The target is a DUF3244 domain-containing protein from Bacteroidales.

Target sequence: MKTKLLTLLMLFGLFSPLSVYGDNVPTKGEWHDDYYRSVTPAPPTVSIDGNLLSIHFIDALDDLTVQVVNEQGAILYNEVVSGEAGECVSISLDQAGTGCFYLVLEHRLGQLTGDFIIQNN

Starting minibinder sequence: SQREEADRAALRAMEANRDYLRREGFSEELIERIYREFQREFREYARENPARTEEDRREARRTRFRLLLAVIRRVRRAAQ

Structure prediction before any mutation:
Amino acid sequence: MKTKLLTLLMLFGLFSPLSVYGDNVPTKGEWHDDYYRSVTPAPPTVSIDGNLLSIHFIDALDDLTVQVVNEQGAILYNEVVSGEAGECVSISLDQAGTGCFYLVLEHRLGQLTGDFIIQNN
Amino acid sequence: SQREEADRAALRAMEANRDYLRREGFSEELIERIYREFQREFREYARENPARTEEDRREARRTRFRLLLAVIRRVRRAAQ
Repeated sequence: MKTKLLTLLMLFGLFSPLSVYGDNVPTKGEWHDDYYRSVTPAPPTVSIDGNLLSIHFIDALDDLTVQVVNEQGAILYNEVVSGEAGECVSISLDQAGTGCFYLVLEHRLGQLTGDFIIQNN
Repeated sequence: SQREEADRAALRAMEANRDYLRREGFSEELIERIYREFQREFREYARENPARTEEDRREARRTRFRLLLAVIRRVRRAAQ
């Protein structure tokens, strides 16, 4: 039962009962966080719901470059956005089609990358 | 074949990116410079980072796109 309990805890901890922002898009990379010497704004989080990509600002950020490419390397989105703390910026990828996509977030504090899938509709 | 369709999709992506760069104001000369510099940099990455696992190949794909986008930014900045 230990394995089943651990699996349930992981599933329960990962399951968001009200994921109104679609599926989480995990990102990885560098975000310079010198917590010894400064207050650094947190990186945004990202979700995908159908073809609607949403950038969720935890803290206010200016001049965040958001870039999306498809699996073949076509650039689908490449714009600079800014957001206030708690703000959600939504990006419609209505010309993208289905498939696997790559996300790049670029900022003076660092670079984060992730990948996501767009399925039918 | 699936390889033939994948090749056609890659060509369409390259054409779409050239059109994107033209709309962004890049001259044909700068577009050629972007691709020349990108190809050089990715070739150097691939030589230094041979892909041996599926995770390596996924990382190489991410690096390829990151490098292309970085070259575009660098060339635009130099042209200002």

All structures and binding effects described here are predicted by computation, and none has been measured in a laboratory.

The binder mutation A10W is worth a look, because it is predicted to leave binding about where it was. In helix 1, A10 only grazes the target's Q72, whereas tryptophan rests against both Q72 and G73. Covering more of this target loop brings no evident benefit, so the starting design remains the parent, the sequence on which the next variant is built.

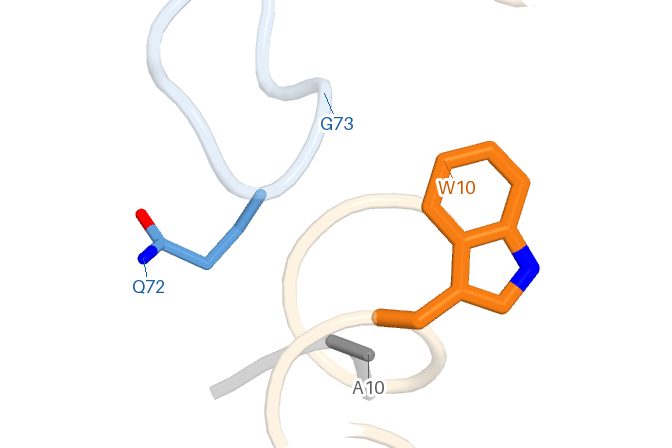
Binder mutation A10W beside target Q72 and G73, with the old side chain in gray, the new one in orange and target residues in blue. The close-ups each come from a single predicted structure, whose polar contacts are dashed; only those that persist from model to model count as bonds in the text.

The short version for A13H with L69Q: likely much worse binding. In the parent, A13 sits against target Q72 and A74, while L69 in helix 3 contacts target Q67, I75 and V104. The variant cannot be placed reliably on the target. Both mutations put polar groups where nonpolar side chains were packed, a plausible cost, but their effects cannot be separated here.

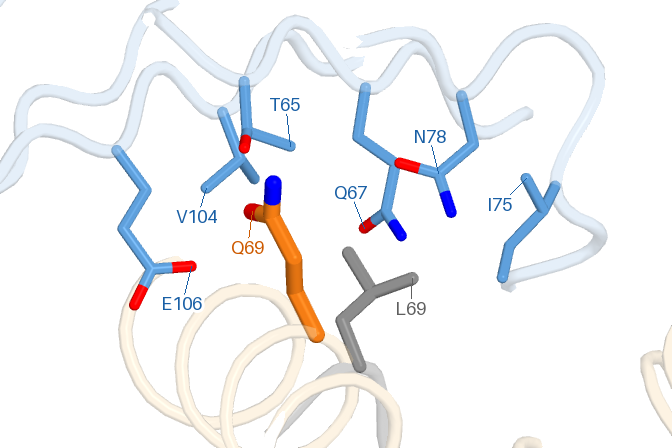
Binder mutation L69Q among target T65, Q67, I75, N78, V104 and E106.

Owing to N17I, the complex is predicted to weaken. The parent's N17, in helix 1, hydrogen bonds to the backbone of target G73 and I75 and lies against A74 and I75. Isoleucine is similar in size, but its side chain cannot make those bonds, which may be why no dependable binding arrangement emerges.

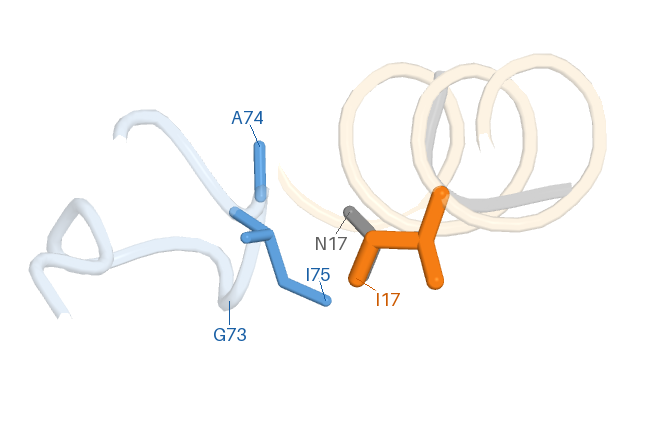
N17I laid onto the parent's pose, near target G73, A74 and I75.

Relative to the parent, N17F seems to strongly disfavor complex formation in the model. The variant's position on the target is uncertain. Like isoleucine, phenylalanine lacks the amide that bonds to the target backbone, and its bulky ring may also crowd the loop. The binder keeps N17.

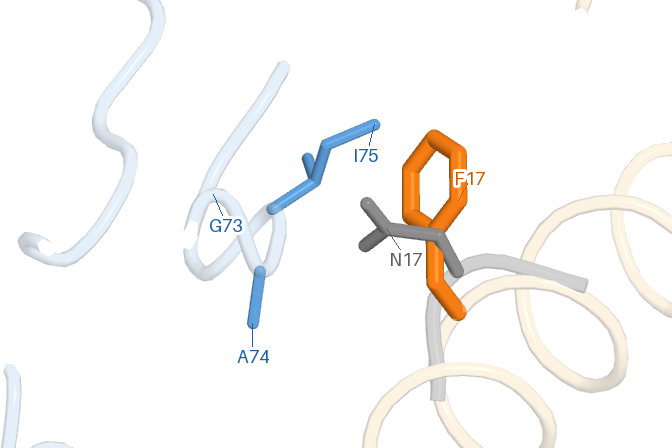
N17F laid onto the parent's pose, near target G73, A74 and I75.

Once R73M is in the sequence, affinity is expected to be lower. The parent's R73, in helix 3, hydrogen bonds to target Q67 and lies along E106, forming a salt bridge with it. The variant has no well-defined bound structure. Methionine is long and flexible too, so the missing charge and hydrogen bond donors are the likely problem.

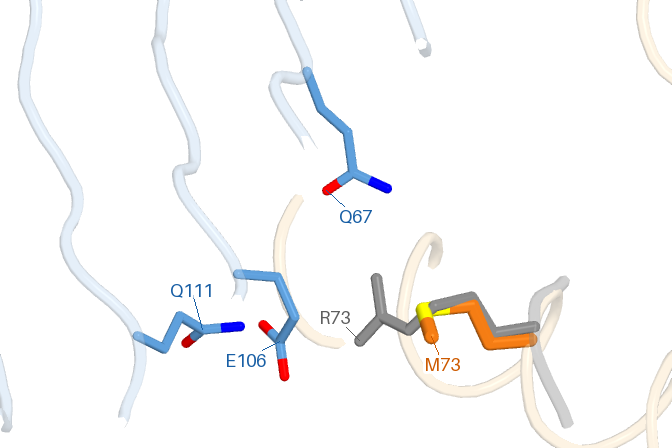
Binder mutation R73M near target Q67, E106 and Q111.

Swapped into the parent, F65I greatly boosts predicted binding. From helix 3, phenylalanine contacts target V69, G73 and Y102, while isoleucine keeps only V69 and Y102. Elsewhere, the binder's E59 loses its salt bridge to target K28, but the binder's R62 also no longer sits near that lysine's like charge. The smaller, branched side chain may let the helix settle better against the target's strands. This variant becomes the parent.

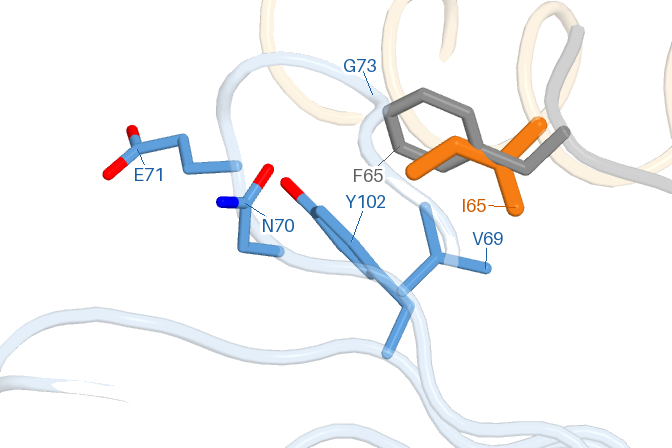
Binder mutation F65I among target V69, N70, E71, G73 and Y102.

The pair N17L and Y20Q deserves a look, because it sharply impairs modelled binding. The parent's Y20, about a helical turn from N17, leans on target I75 and hydrogen bonds to N78. No reliable complex is found for the variant. Leucine cannot replace the bonds from N17 to the target backbone, and glutamine lacks the tyrosine's broad ring, so either mutation could contribute.

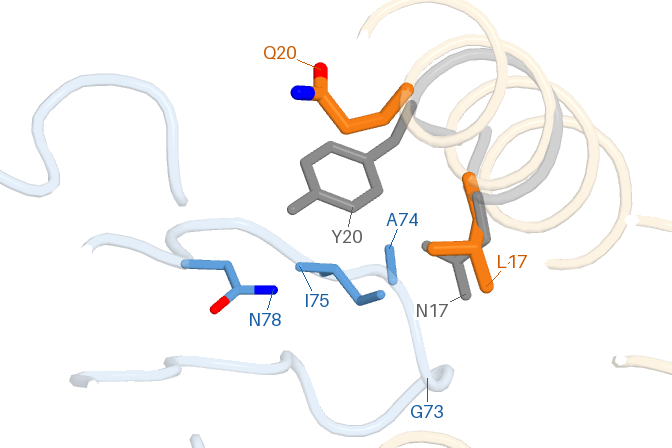
N17L and Y20Q laid onto the parent's pose, near target G73, A74, I75 and N78.

In brief, R73A likely means much worse binding. In the current parent, R73 lies against target E106 and pairs with its charge, whereas alanine makes no lasting contact with the target. Together with the methionine variant, this suggests that the position needs both reach and a positive charge.

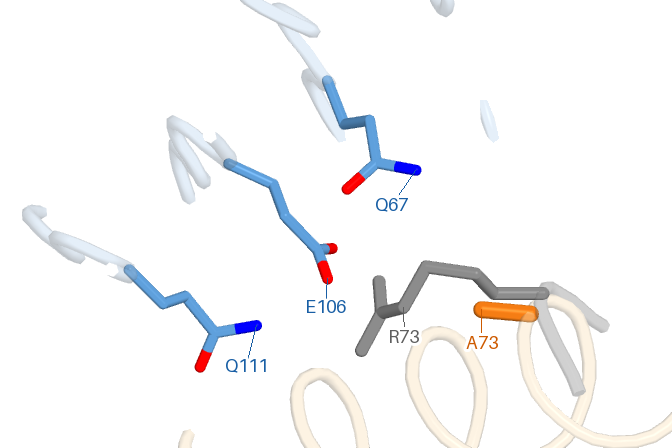
Binder mutation R73A near target Q67, E106 and Q111.

With N17Y and R73S together, the predicted complex weakens greatly. The binder gives up both the amide that holds the backbone of target G73 and I75 and the charge that pairs with target E106, and its placement becomes uncertain. Each position has already proved sensitive in the models, though the share of each mutation here is unknown.

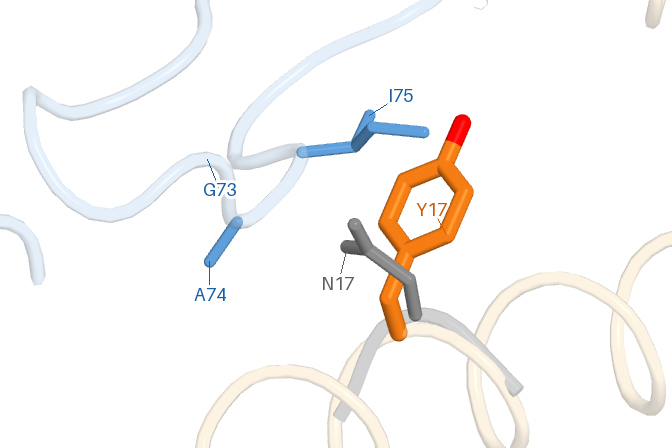
N17Y laid onto the parent's pose, near target G73, A74 and I75.

Compared with the parent, Y20H with R73I is computed to strongly disfavor complex formation. There is no trustworthy structure from which to read new contacts. Histidine is shorter than tyrosine and may not reproduce its contacts with target I75 and N78, while isoleucine cannot form a salt bridge with target E106. Losing the arginine might alone be enough to explain the result.

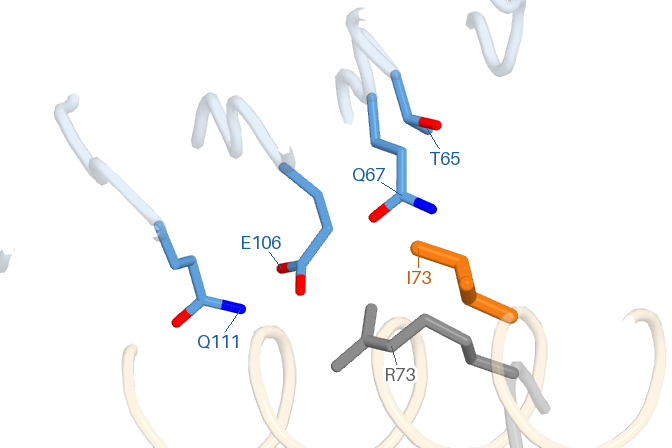
Binder mutation R73I near target T65, Q67, E106 and Q111.

With A13E in place, expected affinity is far lower. The parent's A13 tucks its methyl group against target Q72, G73 and A74, and the glutamate variant finds no settled position. Pressing a carboxylate against this stretch of loop would probably strip away its water without supplying a positive partner.

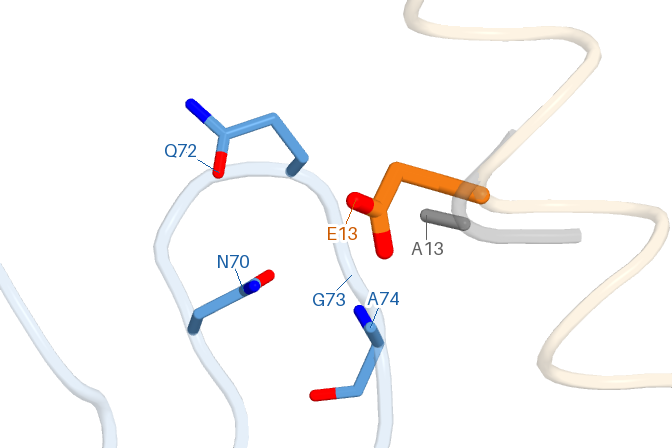
Binder mutation A13E beside target N70, Q72, G73 and A74.

Introduced into the parent together, N17L and R61Y severely impair predicted binding. R61, in helix 3, only brushes target E71 and Y102, whereas N17 bonds directly to the backbone of the target loop. The variant's bound arrangement is unresolved. Earlier results make the loss of N17 the likelier cause, and the effect of R61Y alone remains unknown.

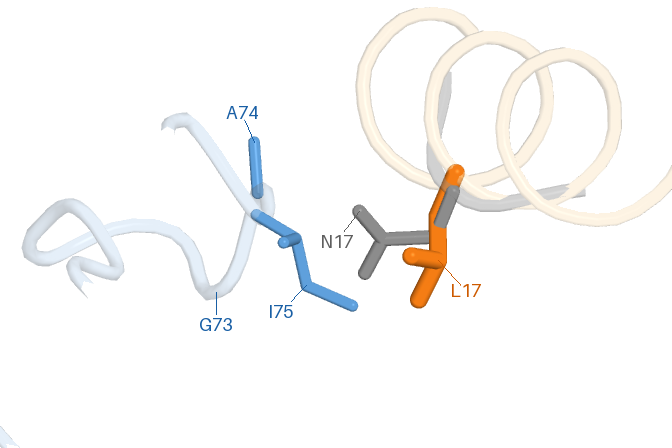
N17L laid onto the parent's pose, near target G73, A74 and I75.

A13M merits a look, because it improves predicted binding. Alanine touches target Q72, G73 and A74, while methionine contacts only G73. Alongside this, the binder's A16 comes to rest on target A74, and its L69 loses contact with target V69. A flexible, nonpolar side chain may seat helix 1 a little differently on the loop, although the contacts alone do not clearly explain the gain. The parent now carries A13M and F65I.

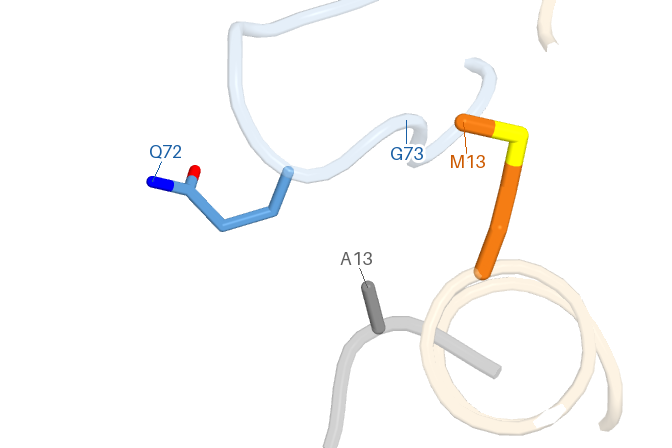
A13M near target Q72 and G73, with the previous binder laid onto the new pose.

The short version for M13Q: likely a large drop in binding. The parent's methionine rests on target G73, but with glutamine the binder has no convincing placement. The two side chains are of similar length, so polarity is a better suspect than size. That reading also fits the poor showing of glutamate and the tolerance of alanine.

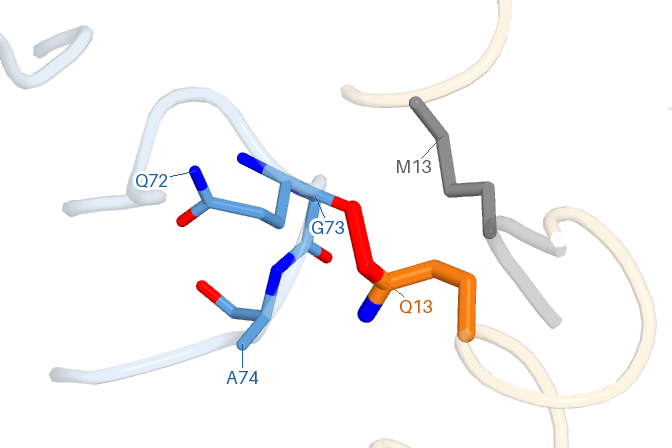
Binder mutation M13Q beside target Q72, G73 and A74.

As a result of L69I, the modelled complex becomes much weaker. Leucine spans target Q67, I75 and V104, whereas isoleucine keeps Q67 and V104 but loses I75. A new contact between the binder's R61 and target Y102 does not compensate. These side chains are nonpolar isomers, so shape probably matters, with leucine branching farther from the backbone and reaching I75 more easily.

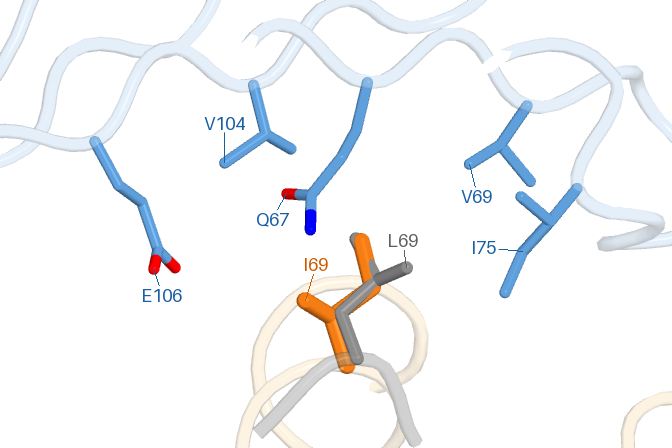
Binder mutation L69I among target Q67, V69, I75, V104 and E106.

Relative to the parent, L11R with R58E seems to leave predicted complex formation essentially unaffected. Binder position 11, in helix 1, makes no sustained target contact as either residue. In helix 3, E58 gains a hydrogen bond to target Y102 where R58 had no regular partner. That bond may do little more than replace bonds to water, and neither mutation is carried forward.

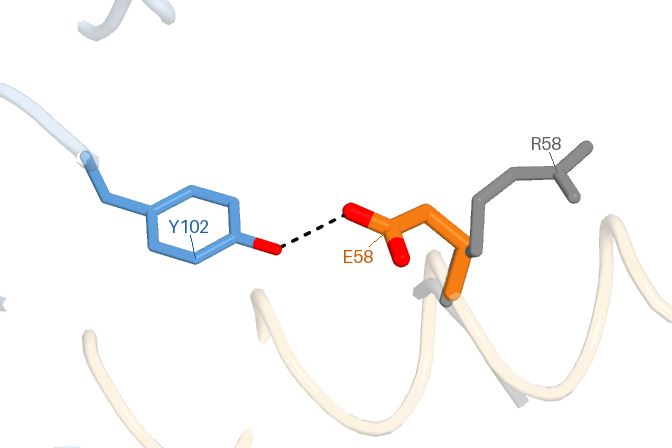
Binder mutation R58E beside target Y102.

Once L69V is in the sequence, affinity is predicted to be far lower. Valine retains target Q67 but loses both I75 and V104. The binder's R61 also gains contact with target Y102 while its R62 stops packing there. As with isoleucine, a side chain that branches close to the backbone appears unable to fill the space that leucine occupies.

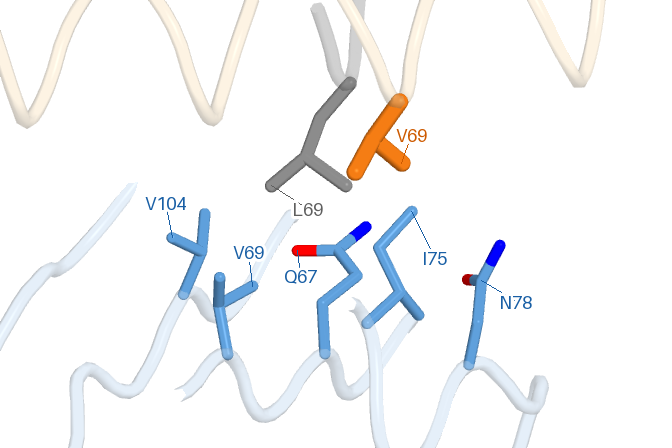
Binder mutation L69V among target Q67, V69, I75, N78 and V104.

Swapped into the parent, F38A and R66L together boost computed binding. Binder position 38, in helix 2, has no persistent target contact before or after. In helix 3, R66 only skims target Q111 and T113, whereas leucine packs against V104 and T113, and the binder's L69 regains target V69. The wider nonpolar patch is a plausible explanation, but an indirect effect of F38A cannot be excluded. Both mutations are kept.

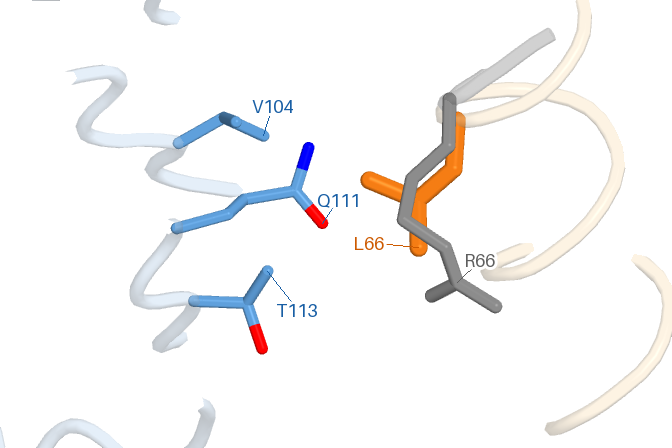
Binder mutation R66L near target V104, Q111 and T113.

The best design overall combines A13M, F38A, F65I and R66L. Its interface is modelled with confidence, and it is predicted to bind far better than the starting design.

Final sequence: SQREEADRAALRMMEANRDYLRREGFSEELIERIYREAQREFREYARENPARTEEDRREARRTRILLLLAVIRRVRRAAQ

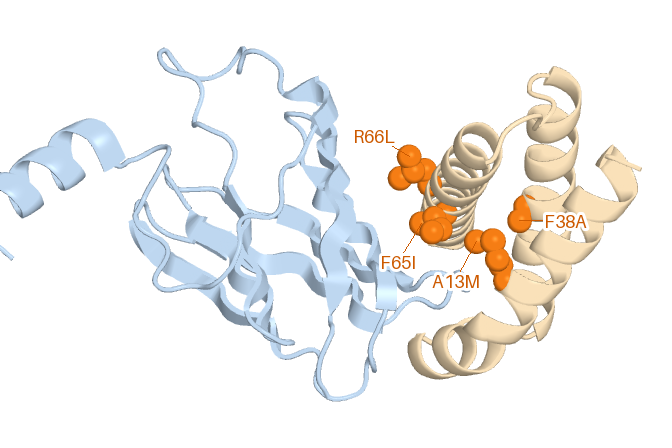
The whole final complex, with the target in pale blue, the binder in pale orange and side chains that differ from the start as orange spheres.

Against this target, the predictions favor a binder that holds the loop around G73 to I75 with one helix and covers the neighboring strands with another. In helix 1, they favor asparagine at 17 for its hydrogen bonds to the target backbone, and a nonpolar residue at 13, with methionine ahead of alanine. The binder's A16 rests on target A74, and its Y20 contacts target I75 and N78, although no variant isolates either contribution.

In helix 3, the predictions favor aliphatic side chains of particular shapes: isoleucine at 65 against target V69 and Y102, leucine at 69 against Q67, V69, I75 and V104, and probably leucine at 66 against V104 and T113. The binder's R62 and R73 flank this patch, pairing with target D115 and E106 respectively. The changes to avoid, as modelled, are polar or charged residues at 13, hydrophobic or aromatic replacements at 17, isoleucine or valine at 69, and loss of the long, positive side chain at 73.